Q: The target is an HTH domain-containing protein from Bacteroidaceae: MNTLVQLHRILELHQLIRSERTGHYTDLAAKLHVSVRTISNYFDELREMGAKIGFDELHTTYYYKNGFDMVYRFEIKVSSTEDNMLREEPTRISDG

The starting antibody Fv, numbered sequentially along each chain, is: VH: EVQLQESGAELMKPGASVKISCKATGYDIASFWTEWIKQRPGHSLEWIGEILKSEGEEYYNEKVKGKVTFTADASSNTAYMQLSSLTSEDSAVYYCARNDLGSAYWGQGTTLTVSS VL: DIELTQSPATLSVTPGDSVSLSCRASQSVNNYLHWYQQKSHESPRLLIKYASTLMSGIPSRFSGSGSGTDFTLSINSVETEDFGVYFCQQSYSNIYTFGGGTKLDIK

In silico complex, binder last:
Amino acid sequence: MNTLVQLHRILELHQLIRSERTGHYTDLAAKLHVSVRTISNYFDELREMGAKIGFDELHTTYYYKNGFDMVYRFEIKVSSTEDNMLREEPTRISDG
Amino acid sequence: EVQLQESGAELMKPGASVKISCKATGYDIASFWTEWIKQRPGHSLEWIGEILKSEGEEYYNEKVKGKVTFTADASSNTAYMQLSSLTSEDSAVYYCARNDLGSAYWGQGTTLTVSS
Amino acid sequence: DIELTQSPATLSVTPGDSVSLSCRASQSVNNYLHWYQQKSHESPRLLIKYASTLMSGIPSRFSGSGSGTDFTLSINSVETEDFGVYFCQQSYSNIYTFGGGTKLDIK
Repeated sequence: MNTLVQLHRILELHQLIRSERTGHYTDLAAKLHVSVRTISNYFDELREMGAKIGFDELHTTYYYKNGFDMVYRFEIKVSSTEDNMLREEPTRISDG
Repeated sequence: EVQLQESGAELMKPGASVKISCKATGYDIASFWTEWIKQRPGHSLEWIGEILKSEGEEYYNEKVKGKVTFTADASSNTAYMQLSSLTSEDSAVYYCARNDLGSAYWGQGTTLTVSS
Repeated sequence: DIELTQSPATLSVTPGDSVSLSCRASQSVNNYLHWYQQKSHESPRLLIKYASTLMSGIPSRFSGSGSGTDFTLSINSVETEDFGVYFCQQSYSNIYTFGGGTKLDIK
């Protein structure tokens, strides 16, 4: 299991919830190419980060009930002539 | 066809406990957030808290710390709010609600009167 | 807790007037601000969610605007059925709060 792949999938799920275009669990599993159990685990991780998640039957979507937002910054730099070093910055996650 | 039906009015003595019910029709109550709201006569609405039974999530207003407990029973499709150690300040109308992005559903309210 | 301050406390108008009701938050709630109407002896009715999204079945004379800390509910051409109390509510924090309400009365 690739950690970067899992991070991308959780971030994609976050964007789908924030944009209110998720569908049901099964639609999410298909979109993200994972099992329904994996979608459930991602929801649990988002909730542990402070998200409140509801489901809207009229629009068939999950949505954030609170002001949860996840801020991620990923930066790759190529070192040249010893002036720079390549590093990855830690992700900052907003609490609602 | 979604409906929330609350239990009837309650007349209680100080120090007692009461359990207000909210029966859902047309959906599985365990799968959606149930909100609880208090309104004293002549006052604004006060959010008490909410429960999502299927995920085991509960949130309570700090002002009701230790006074309120939420439960839900899937077999009767009913949410409950229990208030303990009643005082005259608990005299109010209590609403249950389900508020989605596209729809909002409210119970009719339960009037609680606490008097010595 | 995030405090919501509504003004004015009471607004007296004649049917046909257009009105604006204010709600100010003690800190930013982004667009997590909702408007309710409550008529005497009735359950509250959700009018507007997320500052500006009109709920299904609510007349188009209602509209909402604002973000952050300053929010407005507007009623274009008030009708007799619009009289009652209007509350704002925030869901930005885990502890939701309501404003004190604005009573819309007939002049």

A: All structures and outcomes here are computed predictions, with no experimental confirmation.

Q: If the binder carries heavy-chain E50→K, does binding get stronger?

A: No, predicted binding weakens sharply. In CDR-H2, E50 forms salt bridges with target K52 and K65, and the mutant has no reliable pose. A positive charge facing those lysines probably turns attraction into repulsion.

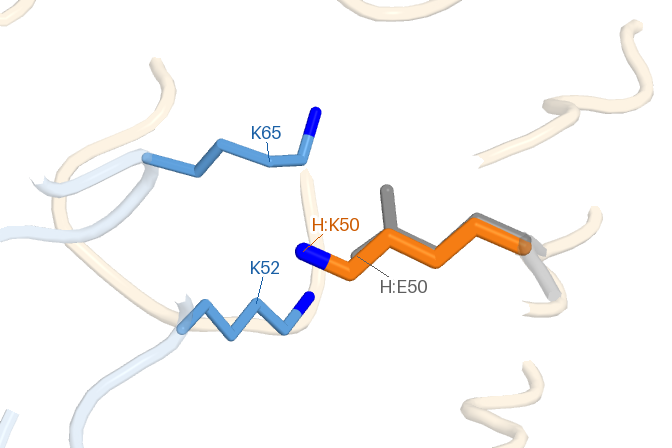
Heavy-chain E50→K is overlaid on the earlier pose, with the old side chain gray, the new one orange, and target K52 and K65 blue. Only one of the repeated predictions is pictured each time, with dashes for its possible hydrogen bonds; the text counts only contacts that most of the models share.

Q: Does heavy-chain L101→Y + light-chain S91→Y compromise binding?

A: Yes, it is predicted to. In CDR-H3, Y101 keeps leucine's packing against target E20, D56 and Y63 and adds a hydrogen bond to E20, but the loop's backbone bonds to D56 disappear. In CDR-L3, Y91 rests against target K65 instead of bonding to its backbone. Either swap could be responsible.

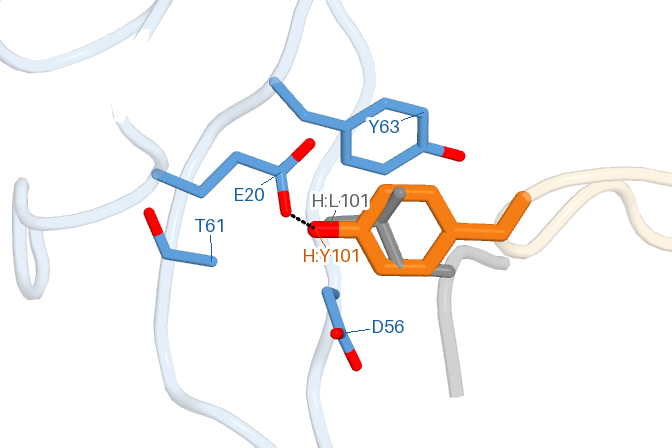
Heavy-chain L101→Y is shown with target E20, D56, T61 and Y63.

Q: After heavy-chain E50→Y, does binding go down?

A: Yes, modelled binding falls steeply, and no dependable pose emerges. Tyrosine is neutral, so losing the salt bridges to target K52 and K65 seems costly even without charge reversal, though bulk may contribute.

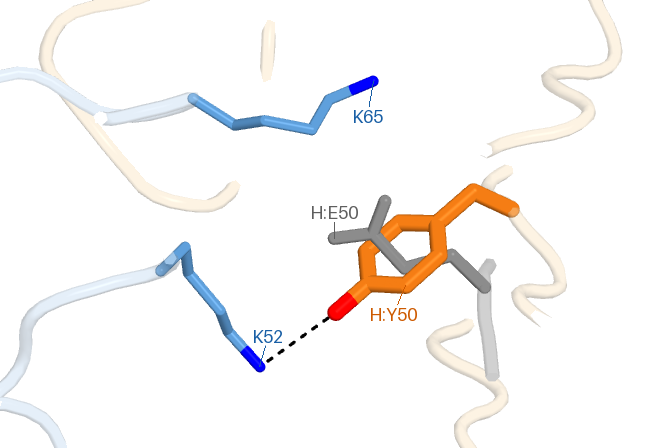
Heavy-chain E50→Y is shown with target K52 and K65.

Q: Does light-chain Y32→T + S93→N disrupt association?

A: Yes, predicted association weakens. In CDR-L1, Y32 lies against target N66 and G67 and hydrogen-bonds to the N66 backbone. Threonine, apparently too short, only grazes G67. Binder residue 93 hardly meets N66 either way, though neither swap is tested alone.

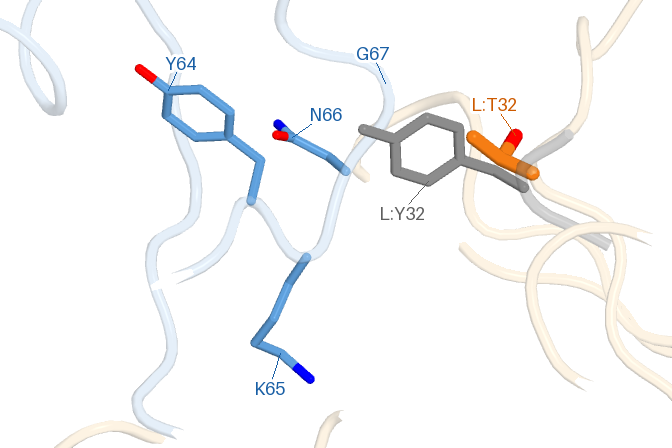
Light-chain Y32→T appears beside target Y64 through G67.

Q: Can heavy-chain E35→D + light-chain Y32→Q be regarded as beneficial?

A: No, it is predicted to be very detrimental. In CDR-H1, the shorter D35 keeps the charge but loses the salt bridge to target K65. Q32 retains the bond to the target's N66 backbone without tyrosine's packing. Both reach and packing may matter.

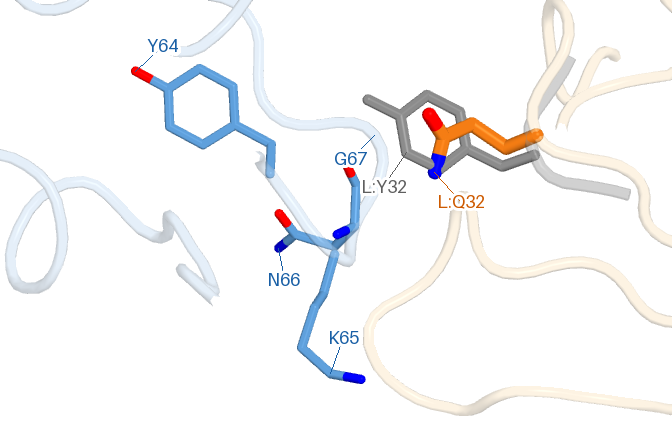
Light-chain Y32→Q appears beside target Y64 through G67.

Q: Would heavy-chain Y59→D be preferred over the incumbent, still the starting design?

A: Yes, it is predicted to bind better and becomes the incumbent. In CDR-H2, Y59 simply packs against target K52. Aspartate keeps that contact and adds a salt bridge, which plausibly explains the gain.

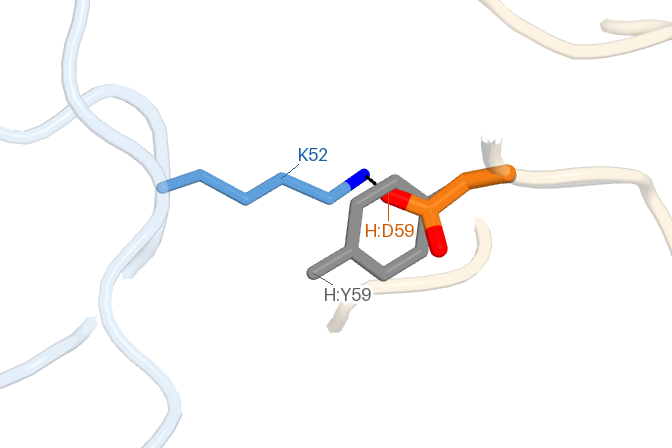
Heavy-chain Y59→D is shown with target K52.

Q: With heavy-chain S31→H + G102→S and light-chain N31→I + Y32→R, does binding get stronger?

A: Yes, computed binding strengthens, and all four swaps carry forward. In CDR-H3, S102 keeps glycine's backbone bond to target D56, adds hydrogen bonds to D56 and H59, and touches L58. Light-chain R32 bonds to the target backbone at Y64 as well as N66. Neither chain's residue 31 makes steady contact, but no single swap can take the credit.

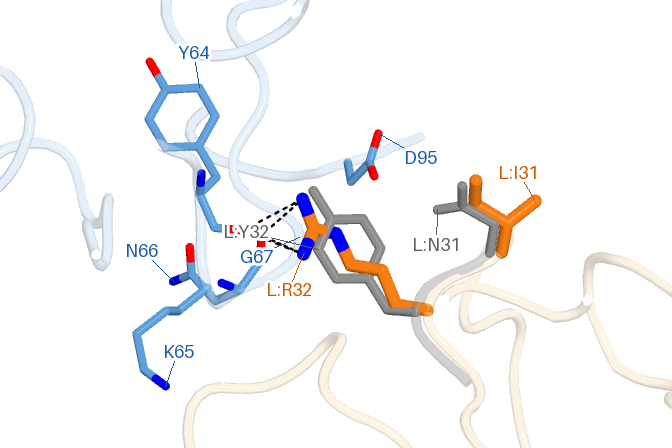
Light-chain Y32→R + N31→I appears with target Y64 through G67 and D95.

Q: Does light-chain S91→Q compromise binding relative to this incumbent?

A: No, it roughly matches it in the prediction. Serine and glutamine both merely brush target K65, N66 and G67, so little seems to change. S91 stays.

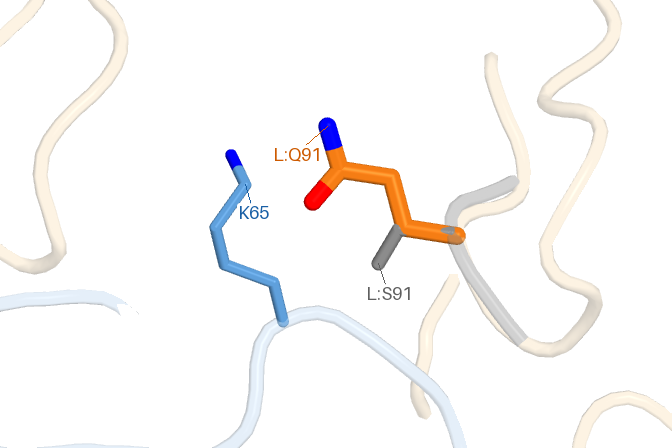
Light-chain S91→Q is shown with target K65.

Q: After heavy-chain E50→Y + light-chain Y92→V, does binding drop?

A: Yes, predicted binding drops greatly, leaving no trustworthy pose. The mutant again removes the acid serving target K52 and K65. In CDR-L3, Y92 packs against target G67 and pairs with its backbone, but valine's effect is unclear because E50→Y is already so damaging alone.

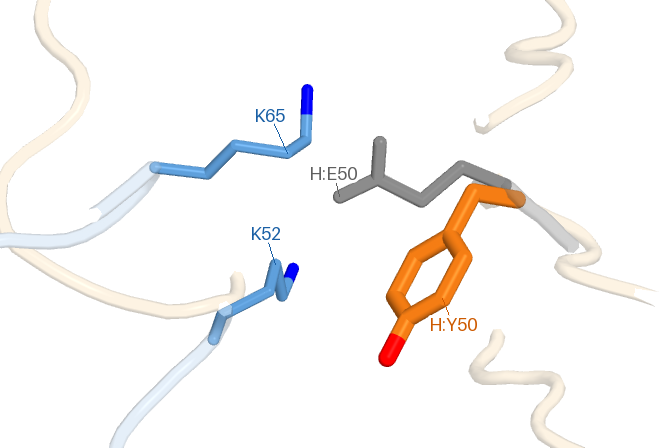
Heavy-chain E50→Y is overlaid on the earlier pose beside target K52 and K65.

Q: Does heavy-chain W33→Q disrupt association?

A: Yes, modelled association suffers badly. In CDR-H1, W33 lies against target K52 and K65 and hydrogen-bonds to the I53 backbone. Glutamine preserves the bond but loses the packing, and the pose shifts. The broad ring probably helps seat the lysines.

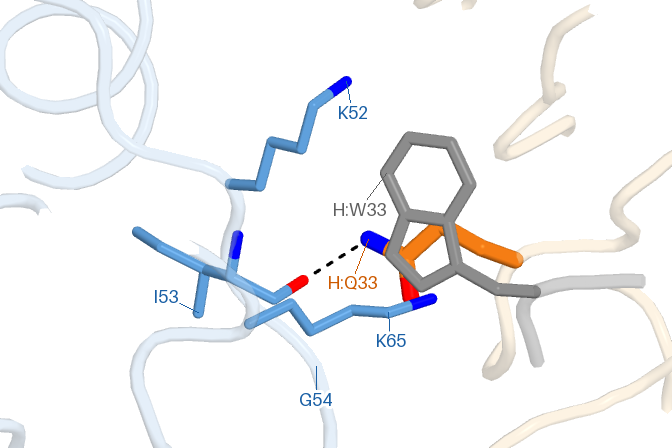
Heavy-chain W33→Q is shown with target K52, I53, G54 and K65.

Q: Is heavy-chain E57→Q + S102→H with light-chain S91→F + S93→P beneficial?

A: No, it is expected to be strongly detrimental. In CDR-H2, Q57 gives up a salt bridge to target R47, while H102 still bonds to target H59 but loses D56 and L58. Light-chain F91 and P93 gain contacts around target N66, apparently too little to compensate. The individual effects cannot be separated.

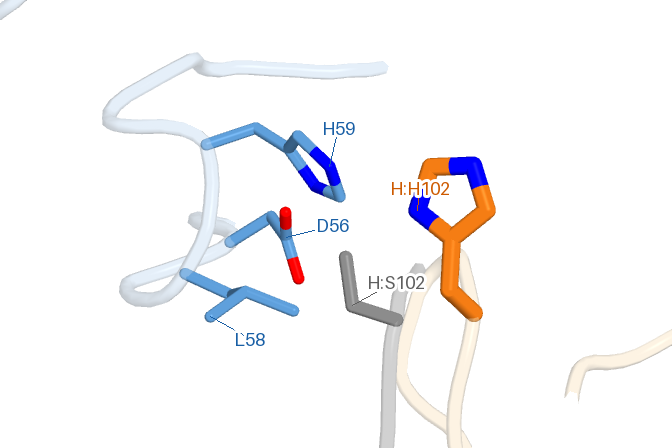
Heavy-chain S102→H is shown with target D56, L58 and H59.

Q: Would heavy-chain D59→N with light-chain S91→R + Y92→T + N94→D be preferred?

A: No, the incumbent is predicted to bind far better. N59 removes a charge paired with target K52, T92 removes the ring against G67, and R91 brings positive charge near K65. D94 replaces a CDR-L3 asparagine that bonds to target K52 and N66. The mutant cannot be placed reliably, so the cause stays uncertain.

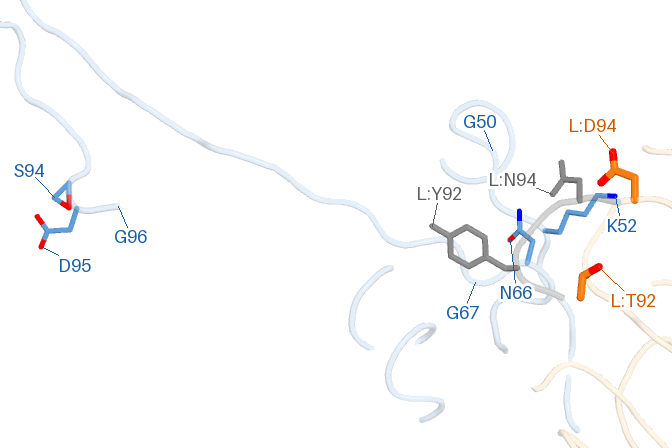
Light-chain N94→D + Y92→T appears with target residues including K52, N66, G67 and D95.

Q: If the binder carries heavy-chain W33→L + light-chain R32→E, does binding strengthen?

A: No, predicted binding is much weaker, with no convincing pose. Leucine lacks tryptophan's broad ring and its hydrogen-bond donor for target I53. Glutamate likewise cannot donate arginine's bonds to the target backbone at Y64 and N66. Either loss could matter.

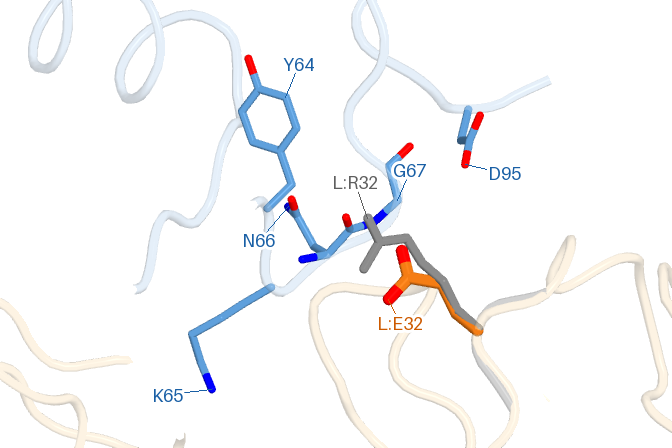
Light-chain R32→E is overlaid on the earlier pose beside target Y64 through G67 and D95.

Q: Does heavy-chain L101→E compromise binding?

A: Yes, severely in the prediction, and the pose becomes uncertain. Leucine sits against target E20, D56 and Y63, where the acids would probably repel another negative charge.

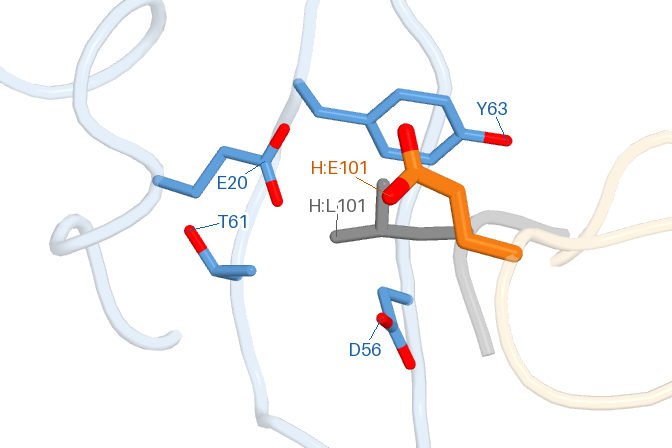
Heavy-chain L101→E is shown with target E20, D56, T61 and Y63.

Q: And after heavy-chain L101→R, does binding go down?

A: No, computed binding stays about level, so L101 remains. Arginine preserves the packing and forms a salt bridge with target E20. However, backbone bonds to target D56 vanish, as does heavy-chain E57's bridge to target R47, perhaps cancelling the gain.

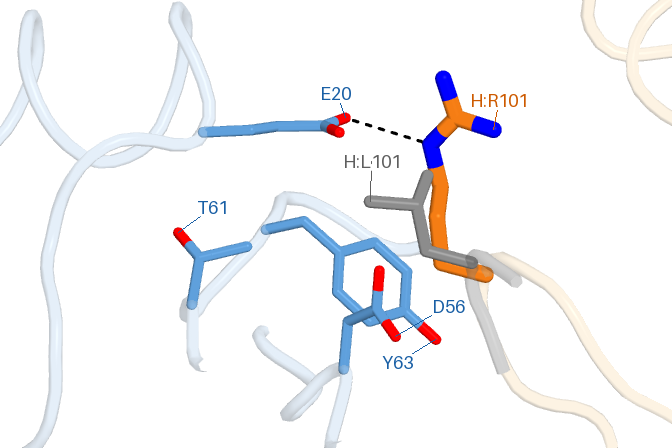
Heavy-chain L101→R is shown with target E20, D56, T61 and Y63.

Q: Does heavy-chain D59→Y + light-chain N94→L disrupt association?

A: No, predicted association improves, and this mutant becomes the incumbent. Y59 trades the salt bridge with target K52 for packing. L94 keeps its contacts with K52 and packs against target N66 instead of hydrogen-bonding to it. Since aspartate beats tyrosine at 59 in the starting design, leucine may supply the gain, but it is never tested alone.

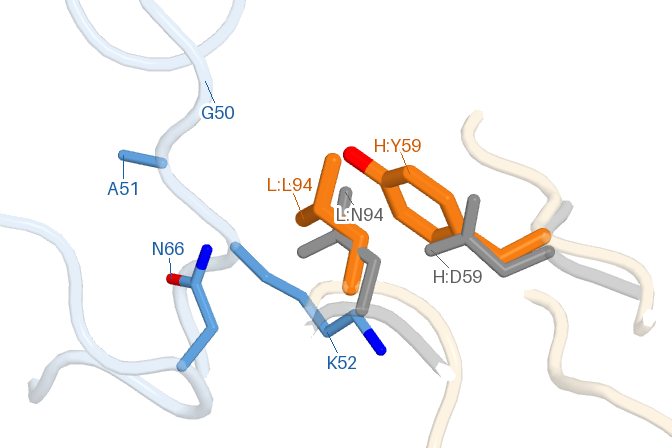
Light-chain N94→L + heavy-chain D59→Y appears with target G50, A51, K52 and N66.

Q: Can heavy-chain I29→V be regarded as beneficial?

A: No, it is predicted to be inconsequential. Neither side chain at this CDR-H1 position steadily touches the target, and I29 stays.

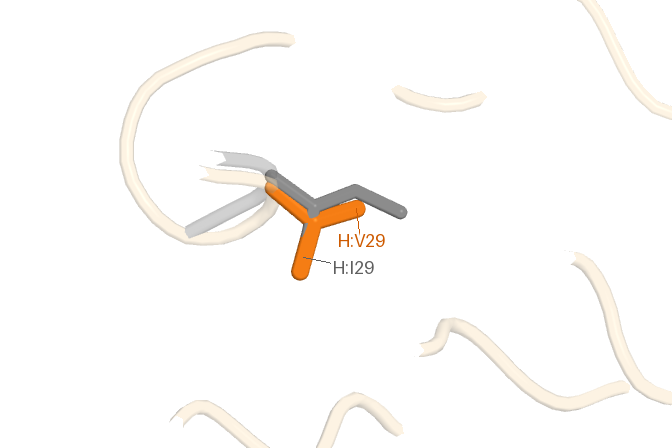
Heavy-chain I29→V is shown with no target residue close enough to draw.

Q: Which design comes out best overall?

A: The incumbent, with heavy-chain S31→H + G102→S and light-chain N31→I + Y32→R + N94→L: VH: EVQLQESGAELMKPGASVKISCKATGYDIAHFWTEWIKQRPGHSLEWIGEILKSEGEEYYNEKVKGKVTFTADASSNTAYMQLSSLTSEDSAVYYCARNDLSSAYWGQGTTLTVSS VL: DIELTQSPATLSVTPGDSVSLSCRASQSVNIRLHWYQQKSHESPRLLIKYASTLMSGIPSRFSGSGSGTDFTLSINSVETEDFGVYFCQQSYSLIYTFGGGTKLDIK

It is predicted to bind far better than the start, with a confidently modelled interface. In that complex, light-chain R32 also forms a salt bridge with target D95, and light-chain I31 touches target G96.

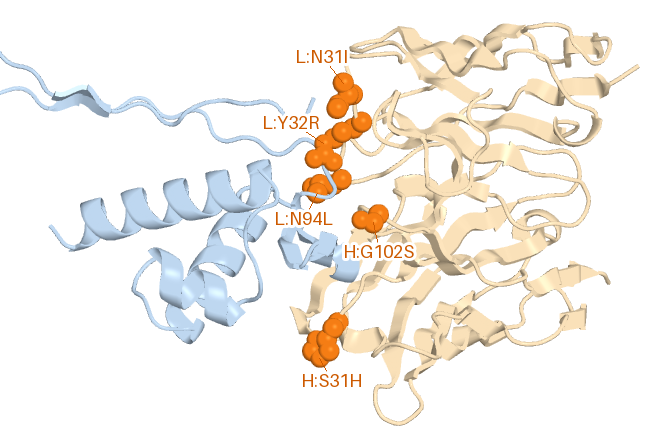
The whole final complex shows the target in pale blue and the binder in pale orange, with side chains changed from the start as orange spheres.

Q: What does this target want from a binder?

A: The predictions favor surrounding target K52 and K65 with acids and a broad aromatic ring: heavy-chain E50, W33 and probably the full-length E35. At heavy-chain 101, beside target E20 and D56, they accept leucine or arginine.

With less certainty, since these swaps come in groups, they favor a small hydrogen-bonding serine at heavy-chain 102, a long donor such as arginine at light-chain 32, and leucine packing at light-chain 94. Heavy-chain 59 can meet target K52 with aspartate or tyrosine.

They argue against removing the acid at heavy-chain 50, shrinking heavy-chain W33, or placing an acid at heavy-chain 101, and more tentatively against short or acidic side chains at light-chain 32.